# Designing a minibinder against a PilZ domain-containing protein

The target is a PilZ domain-containing protein from Methylomonas.

Target sequence: MTPKDLPMIDFDELDLEIELDSLLINKRISVRYRRNDIQAMLKTRSFLFPRLFRVALLDISSKGAAIISHKKLRSNSRVSFFLQFKDGRRFTISGKVANTQAAPRYGLKFDTYQTELAEHLLHTQTDLLFG

Starting binder sequence: NEEEEEEEERTEEGKRLIELLFKVSYIVMWEKPDLGDRLWDLIEEKGASYRRVGKVAEELLDKGYSNEEIVEELVRRLEAQ

The predicted pose of the binder on its target:
Amino acid sequence: MTPKDLPMIDFDELDLEIELDSLLINKRISVRYRRNDIQAMLKTRSFLFPRLFRVALLDISSKGAAIISHKKLRSNSRVSFFLQFKDGRRFTISGKVANTQAAPRYGLKFDTYQTELAEHLLHTQTDLLFG
Amino acid sequence: NEEEEEEEERTEEGKRLIELLFKVSYIVMWEKPDLGDRLWDLIEEKGASYRRVGKVAEELLDKGYSNEEIVEELVRRLEAQ
């Protein structure tokens, strides 16, 4: 039952993860994460009825997110997207609602590549593996 | 023109008060999302002016209320209408 392979802690494997992190960020590769440890809120920018409300996060990357929203959202409408990680780190991201699929699922496209978010997603993903 | 100037002044003050309302509720939404949701639902149900609700929030801030206390008081007042 126990193979000869050692379990996960190897300095060479750690060095490889560091190199992979650098490669992903340098090439602006967008990895999608399915996470349940991130709270999300959305602010719509309606002229008459701007709203602030929680959304469920289906997946997230440096370039966008998939969410479930109980409020109807129009394609291409502008939003502010707020995230809070379990460790308390917060992000505020400007973006737009992507082409609408069937409600209540929506895509968000961020205005810019979110480098600090990508770094934190990878860092906290690694902590989940070893914590 | 006076009407345009009055609208612009109301719009600028209204923007500031609405932004204050969002800032206060944003802080509360992270810790007590049901309370924050209740506030926004009541504003919509009662047809309350965002600017007037924001003005009350400003007055409570000036009296030293915390963001949570402000949202609680706003909810209480809206429920009483």
């Amino acid at each position: 039952m126990t193979p000869k392979d050692l379990p996960m802690i190897d300095f060479d494997e750690l060095d490889l993860e560091i190199e992979l992190d650098s490669l992903l960020i340098n090439k602006r590769i967008s990895v999608r994460y399915r996470r349940n440890d991130i709270q999300a809120m959305l602010k719509t920018r309606s002229f008459l009825f701007p709203r602030l409300f929680r959304v469920a996060l289906l997946d997230i990357s440096s370039k966008g997110a998939a969410i479930i929203s109980h409020k109807k959202l129009r394609s291409n409408s502008r939003v502010s997207f707020f995230l809070q990680f379990k460790d308390g780190r917060r992000f505020t991201i400007s973006g737009k609602v992507a082409n609408t699929q069937a409600a209540p699922r929506y895509g968000l496209k961020f205005d810019t590549y979110q480098t600090e978010l990508a770094e934190h997603l990878l860092h906290t993903q690694t902590d989940l593996l070893f914590g | 023109n006076e009407e345009e100037e009055e609208e612009e002044e109301r719009t600028e003050e209204g923007k500031r008060l609405i932004e204050l309302l969002f800032k206060v509720s944003y802080i509360v939404m992270w810790e007590k999302p049901d309370l924050g949701d209740r506030l926004w639902d009541l504003i919509e149900e009662k047809g309350a002016s965002y600017r007037r609700v924001g003005k009350v929030a400003e007055e409570l801030l000036d009296k030293g209320y915390s963001n949570e206390e402000i949202v609680e008081e706003l909810v209480r007042r809206l429920e009483a209408q």

Every structure and outcome here is computed, and none comes from a binding experiment.

## Helices 1 and 2 along the target's strands

With F22Y and E44K together in the starting binder, affinity for the target will probably fall sharply. In the parent, F22 on helix 1 lies against the target's K43, P50, R51 and L52, and E44 on helix 2 forms a salt bridge with target R51. The mutant cannot be placed reliably on the target. A lysine facing an arginine could repel it, and a new hydroxyl could be awkward to bury, but this design cannot separate the two effects.

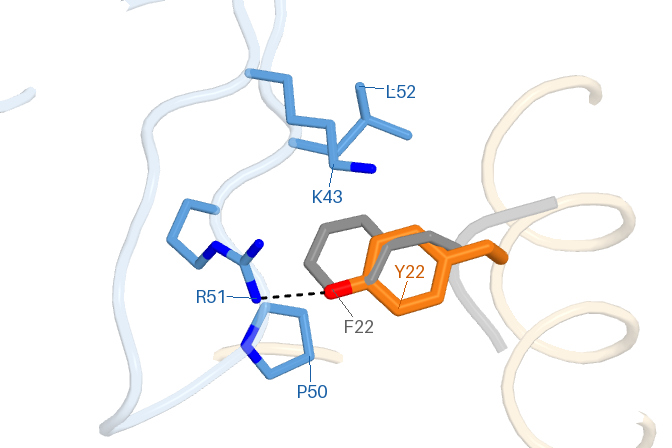
F22Y near target K43, P50, R51 and L52, with the old side chain gray, the new one orange and target residues blue. Only one of the repeated predictions is pictured each time, with dashes for its possible hydrogen bonds; only those that persist from model to model count as bonds in the text.

The modeled complex suggests that Y26M leaves binding about where it is in the parent. Y26, on helix 1, rests on target M41 and F82. Methionine keeps both and also reaches L52, so a flexible nonpolar chain seems able to stand in for the ring. The starting binder remains the parent.

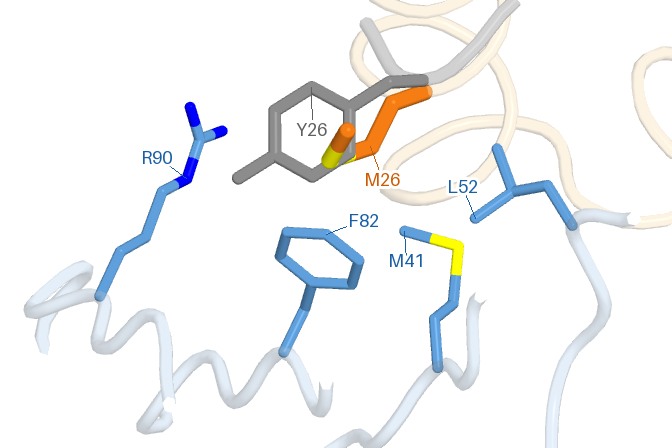
Y26M with target M41, L52, F82 and R90.

For E2L with D37E, the predicted verdict is strongly favorable. Position 2, on helix 1, has no lasting contact with the target before or after. D37 on helix 2 has none either, but E37 lies against target F53 and R54, forming both a salt bridge with R54 and a hydrogen bond to its backbone. Elsewhere, binder E19 pairs with target K43. Glutamate's extra reach is a plausible explanation, although neither mutation is tested alone. This design becomes the parent, carrying both.

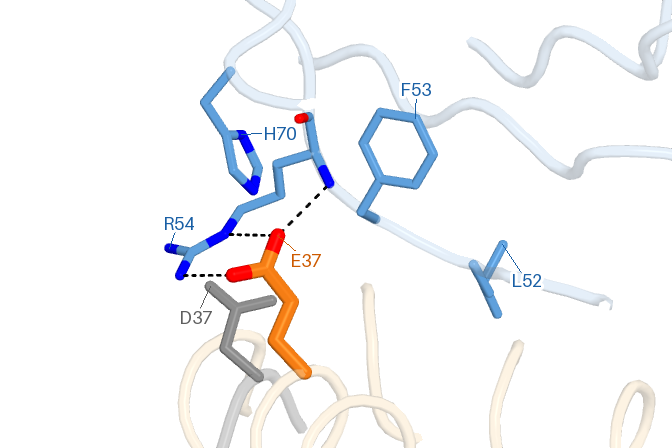
D37E with target L52, F53, R54 and H70.

Combining P33K and D41L is expected to weaken binding greatly. Both sit on helix 2, where P33 touches target R54 and D41 forms a salt bridge with target K71. The mutant has no dependable binding pose. It brings a positive charge toward an arginine and removes an acid beside a lysine, and either could be responsible. Neither mutation is kept.

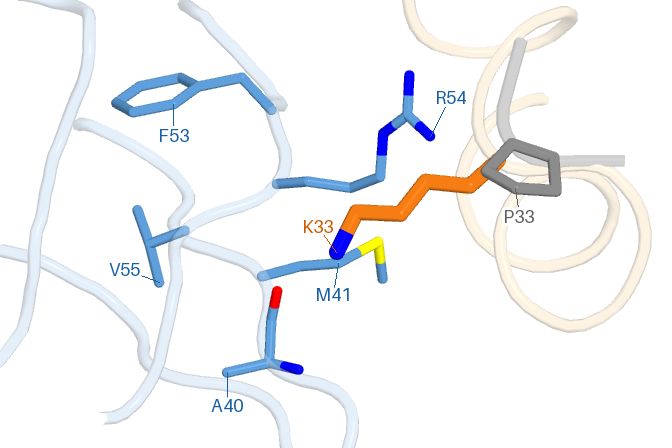
P33K, laid onto the parent's pose, with target A40, M41, F53, R54 and V55.

## The target-facing side of helix 1

The model suggests that F22D loosens binding drastically. The parent's F22 sits against target K43 and L52, whereas with aspartate the binder finds no convincing position. Although K43 is positive, this site probably needs a broad nonpolar surface to cover the leucine and the lysine's hydrocarbon stem, which a short acid cannot supply. F22 stays.

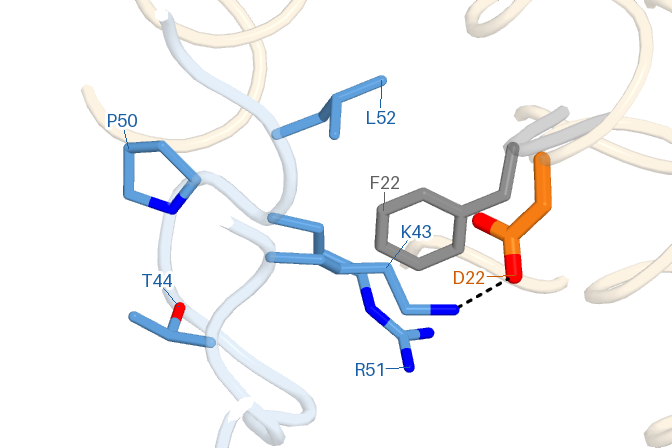
F22D with target K43, T44, P50, R51 and L52.

For Y26F, the computed verdict is unfavorable. Phenylalanine touches target M41 and F82 just as tyrosine does, and the only contact lost lies elsewhere, between binder E6 and target L48. The tyrosine hydroxyl may contribute something, but the contacts do not show what. The parent keeps Y26.

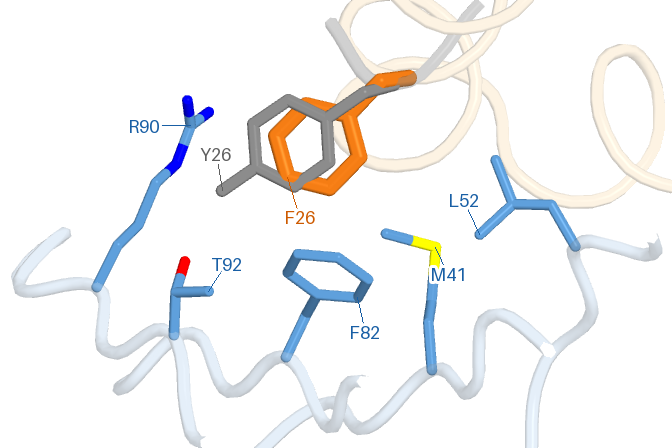
Y26F with target M41, L52, F82, R90 and T92.

With E19D, affinity will probably stay put. The shorter acid gives up the salt bridge between E19 and target K43, while binder E37 gains a hydrogen bond to target H70. Either the bridge is worth little or the new bond offsets it. The parent is unchanged.

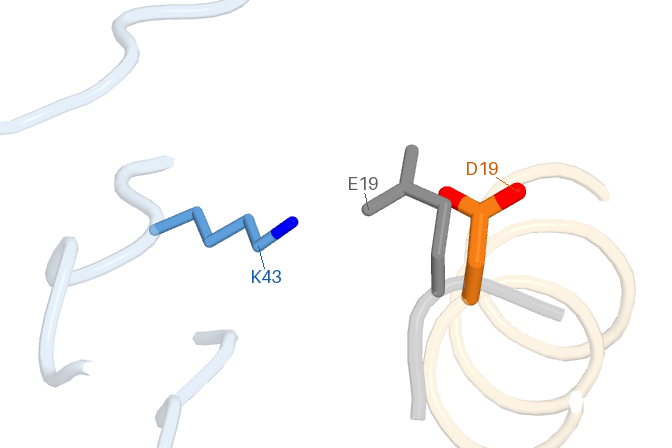
E19D with target K43.

## Around the target's R51 and R90

The modeled complex suggests that W40Q tightens binding. W40, on helix 2, lies across target P50, R51 and L52. Glutamine stays against R51 and L52 and adds hydrogen bonds to R51 and the L52 backbone, while binder D41 now pairs with R51. Salt bridges are lost from binder E19 to target K43, and from binder D34 and E37 to target R54. A strand's exposed backbone offers polar partners, which an amide seems to use better than a bulky ring. W40Q joins the parent.

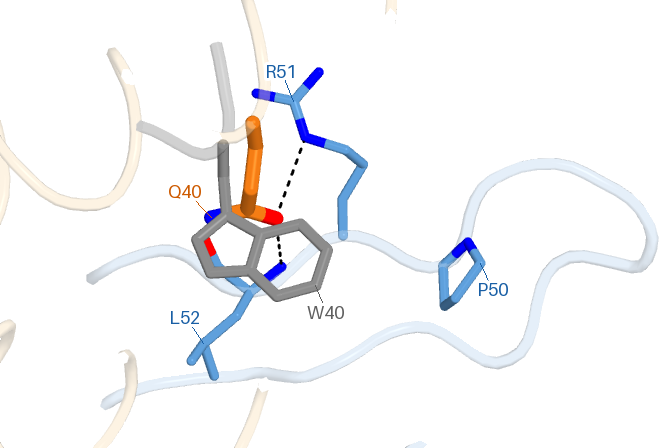
W40Q with target P50, R51 and L52.

For I27E, the predicted verdict is favorable. I27 on helix 1 makes no lasting contact with the target, but glutamate forms a salt bridge with target R90. No other contact changes, so the gain probably comes from giving that arginine an oppositely charged partner. This design is the new parent.

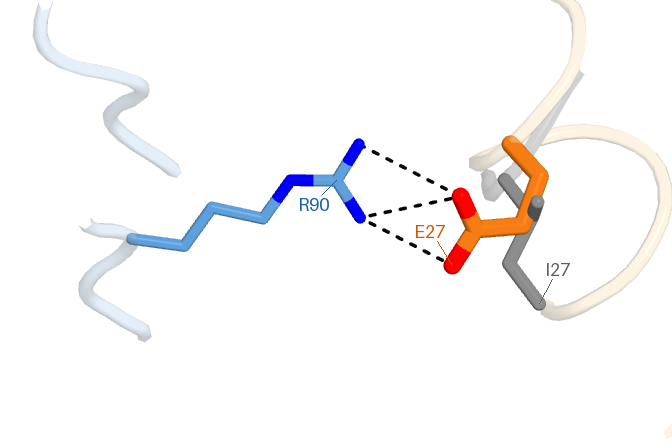
I27E with target R90.

With F22M and Q40I together, affinity is expected to drop steeply. M22 keeps the phenylalanine's contacts with target K43 and P50 but loses L52. I40 only grazes target P50, R51 and L52, and its side chain cannot make glutamine's hydrogen bonds. The bridge from binder D41 to target R51 also goes. Early helix 1 picks up contacts with target F47 and L48, apparently without compensating. Both mutations loosen contact with L52, so the loss cannot be assigned to one, and both are dropped.

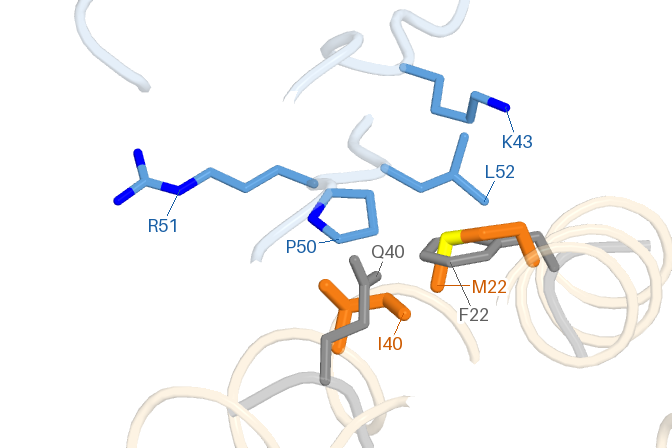
F22M and Q40I with target K43, P50, R51 and L52.

## The patch formed by M41, L52 and F82

The model suggests that Y26E weakens binding. Glutamate still touches target M41 and F82, so the contacts alone do not explain the loss. A likely cost is holding a charge against nonpolar side chains, which cannot replace the water it gives up. Y26 stays.

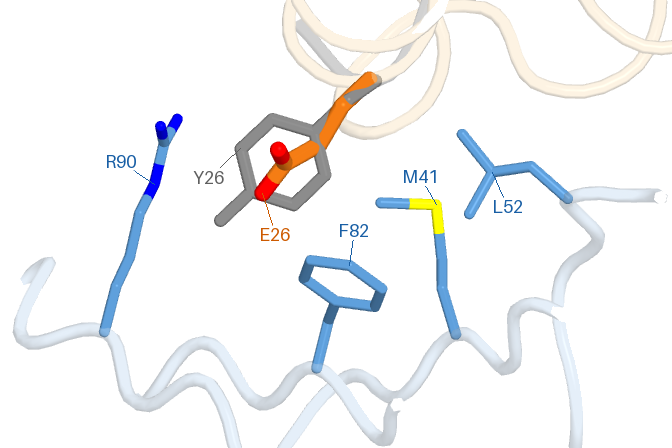
Y26E with target M41, L52, F82 and R90.

For Q40M, the computed verdict is unfavorable. Methionine touches only target L52, giving up the hydrogen bonds to its backbone and to R51. Binder D41 switches from target R51 to K71, and binder M29 and E37 gain contacts with target R54. Methionine is about as long as glutamine, which suggests that the amide matters here, in line with the results for tryptophan and isoleucine. The parent keeps Q40.

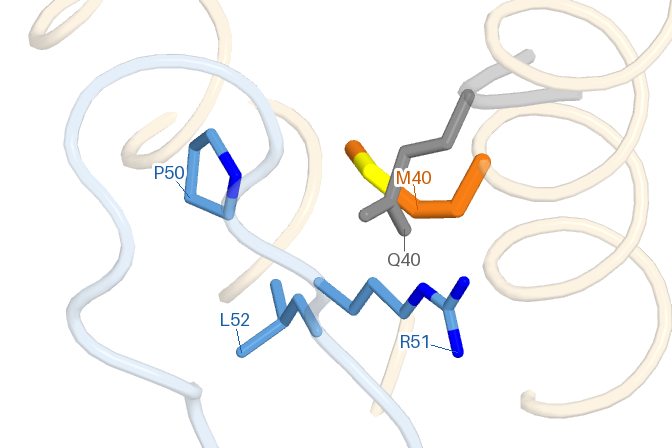
Q40M with target P50, R51 and L52.

## Helix 3 and the far end of helix 1

With M29F and Y50A together, affinity will probably decrease greatly. M29 on helix 1 fits against target M41, L52 and F53, and its backbone hydrogen-bonds to R54. F29 keeps all of this except F53. On helix 3, Y50 only brushes target P50 and R51, while A50 touches F49. Binder F22, W30 and E37 each lose a contact too. A rigid ring may fit poorly at 29, or removing the tyrosine may unsettle the helices. Neither mutation is kept.

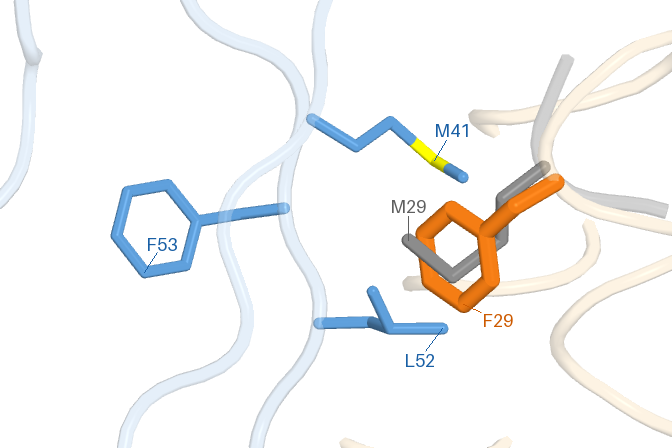
M29F with target M41, L52 and F53.

The modeled complex suggests that R51Y loosens binding. This is the binder's own R51, on helix 3, and neither it nor the tyrosine holds a contact with the target. The contacts therefore offer no explanation, though an effect on the binder's fold is possible. The parent is unchanged.

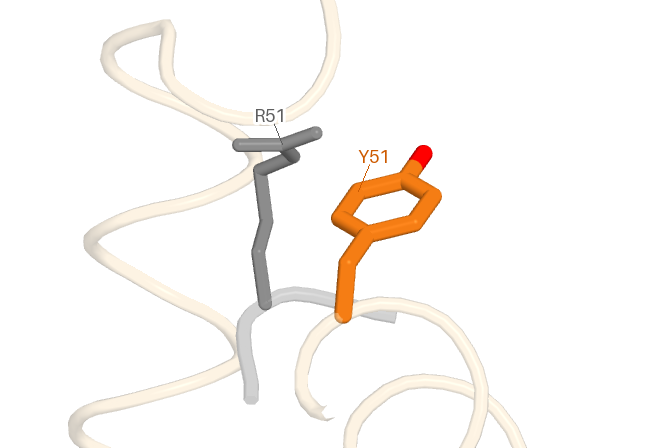
R51Y on the binder, with no target residue close enough to draw.

## The nonpolar side chains of helix 1

For Y26L, the predicted verdict is neutral. Like methionine, leucine keeps target M41 and F82 and adds L52, though here binder W30 loses target A40. Reaching L52 may make up for whatever tyrosine provides, which would fit the poorer results for phenylalanine and glutamate, as neither reaches it. The parent retains Y26.

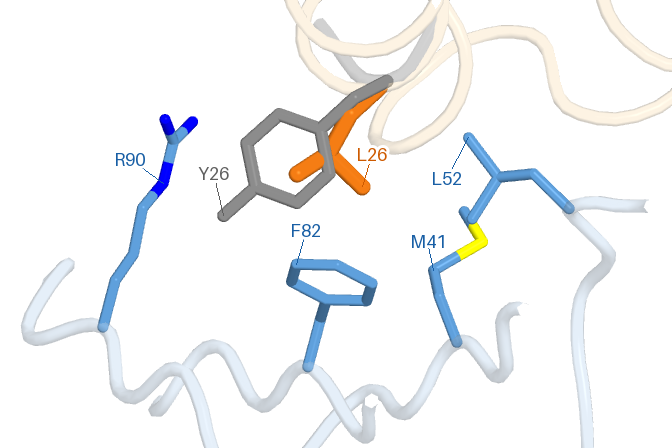
Y26L with target M41, L52, F82 and R90.

With F22K, affinity is expected to fall sharply. Lysine leaves the phenylalanine's site on target K43, P50 and L52, instead touching F49 and hydrogen-bonding to the L48 backbone. Binder Y26 is displaced too, from target M41 and F82 to K43 and F49. Since both charges fare badly at 22, the nonpolar ring probably holds helix 1 in register. F22 stays.

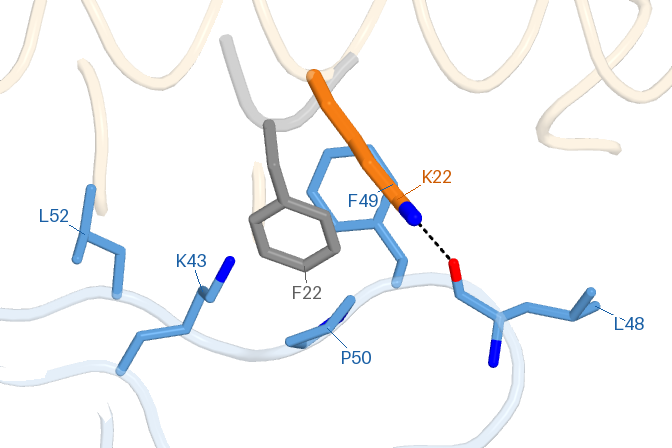
F22K with target K43, L48, F49, P50 and L52.

The model suggests that W30Y with K55R weakens binding greatly. W30 on helix 1 spreads over target Q39, A40, M41, R54, F82, L83, Q84 and R90, and its backbone hydrogen-bonds to R54. Tyrosine retains only M41, Q84 and R90. Position 55 on helix 3 stays clear of the target with either side chain. The smaller ring is the likelier cause, though the pairing leaves that unproven. Both mutations are dropped.

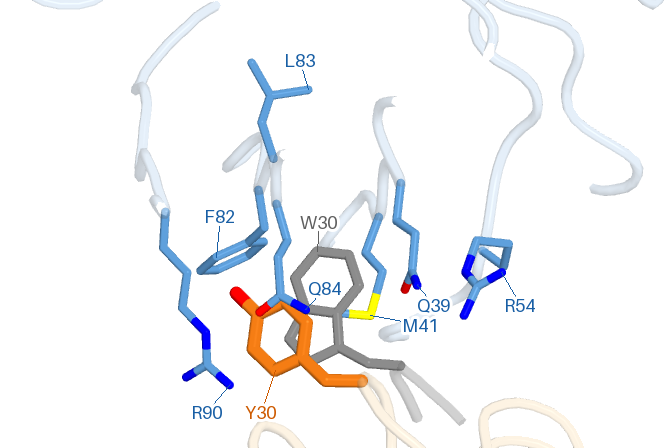
W30Y with target Q39, M41, R54, F82, L83, Q84 and R90.

## Helix 2 opposite the target's R51

For D41E, the computed verdict is unfavorable. D41 forms a salt bridge with target R51, whereas glutamate finds no steady partner, and binder Q40 loses its hydrogen bond and packing with the same arginine. The charge is unchanged, so length probably matters: aspartate may hold R51 where Q40 can also engage it. D41 stays.

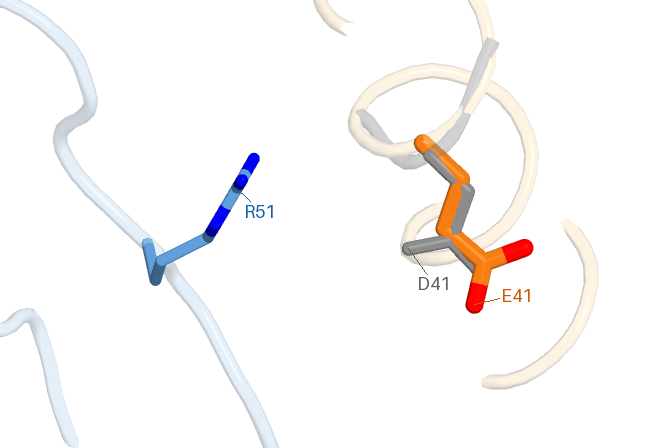
D41E with target R51.

## What this target wants from a binder

The best design is the parent established by I27E, which also carries E2L, D37E and W40Q. It is predicted to bind far better than the starting binder, with a confidently modeled interface.

Final binder sequence: NLEEEEEEERTEEGKRLIELLFKVSYEVMWEKPDLGERLQDLIEEKGASYRRVGKVAEELLDKGYSNEEIVEELVRRLEAQ

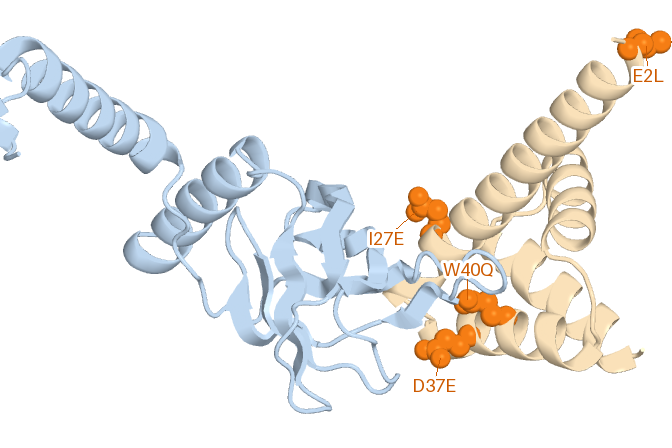
The whole final complex, with the target pale blue, the binder pale orange and side chains that differ from the start as orange spheres.

The predictions favor a largely nonpolar face on helix 1, laid over the target's strands. Binder F22 covers target K43, P50 and L52, and W30 spans the broad patch around M41 and F82. Between them, position 26 takes tyrosine, methionine or leucine about equally well, and M29 fits against target M41, L52 and F53. The support for W30 and M29 comes from their contacts and from paired mutations, so it is less direct.

Beside that face, the predictions favor acids and an amide for the target's arginines and exposed backbone. Binder E27 pairs with target R90. Q40 hydrogen-bonds to target R51 and the L52 backbone, while D41 and E44 form salt bridges with R51. Binder P33 and E37 rest against target R54 and F53, respectively.

The models disfavor either charge at 22, phenylalanine or glutamate at 26, a nonpolar side chain at 40, a longer acid at 41 and tyrosine at binder position 51. Lysine at 33 or 44, facing the target's arginines, also looks risky, although each is tested only alongside another mutation.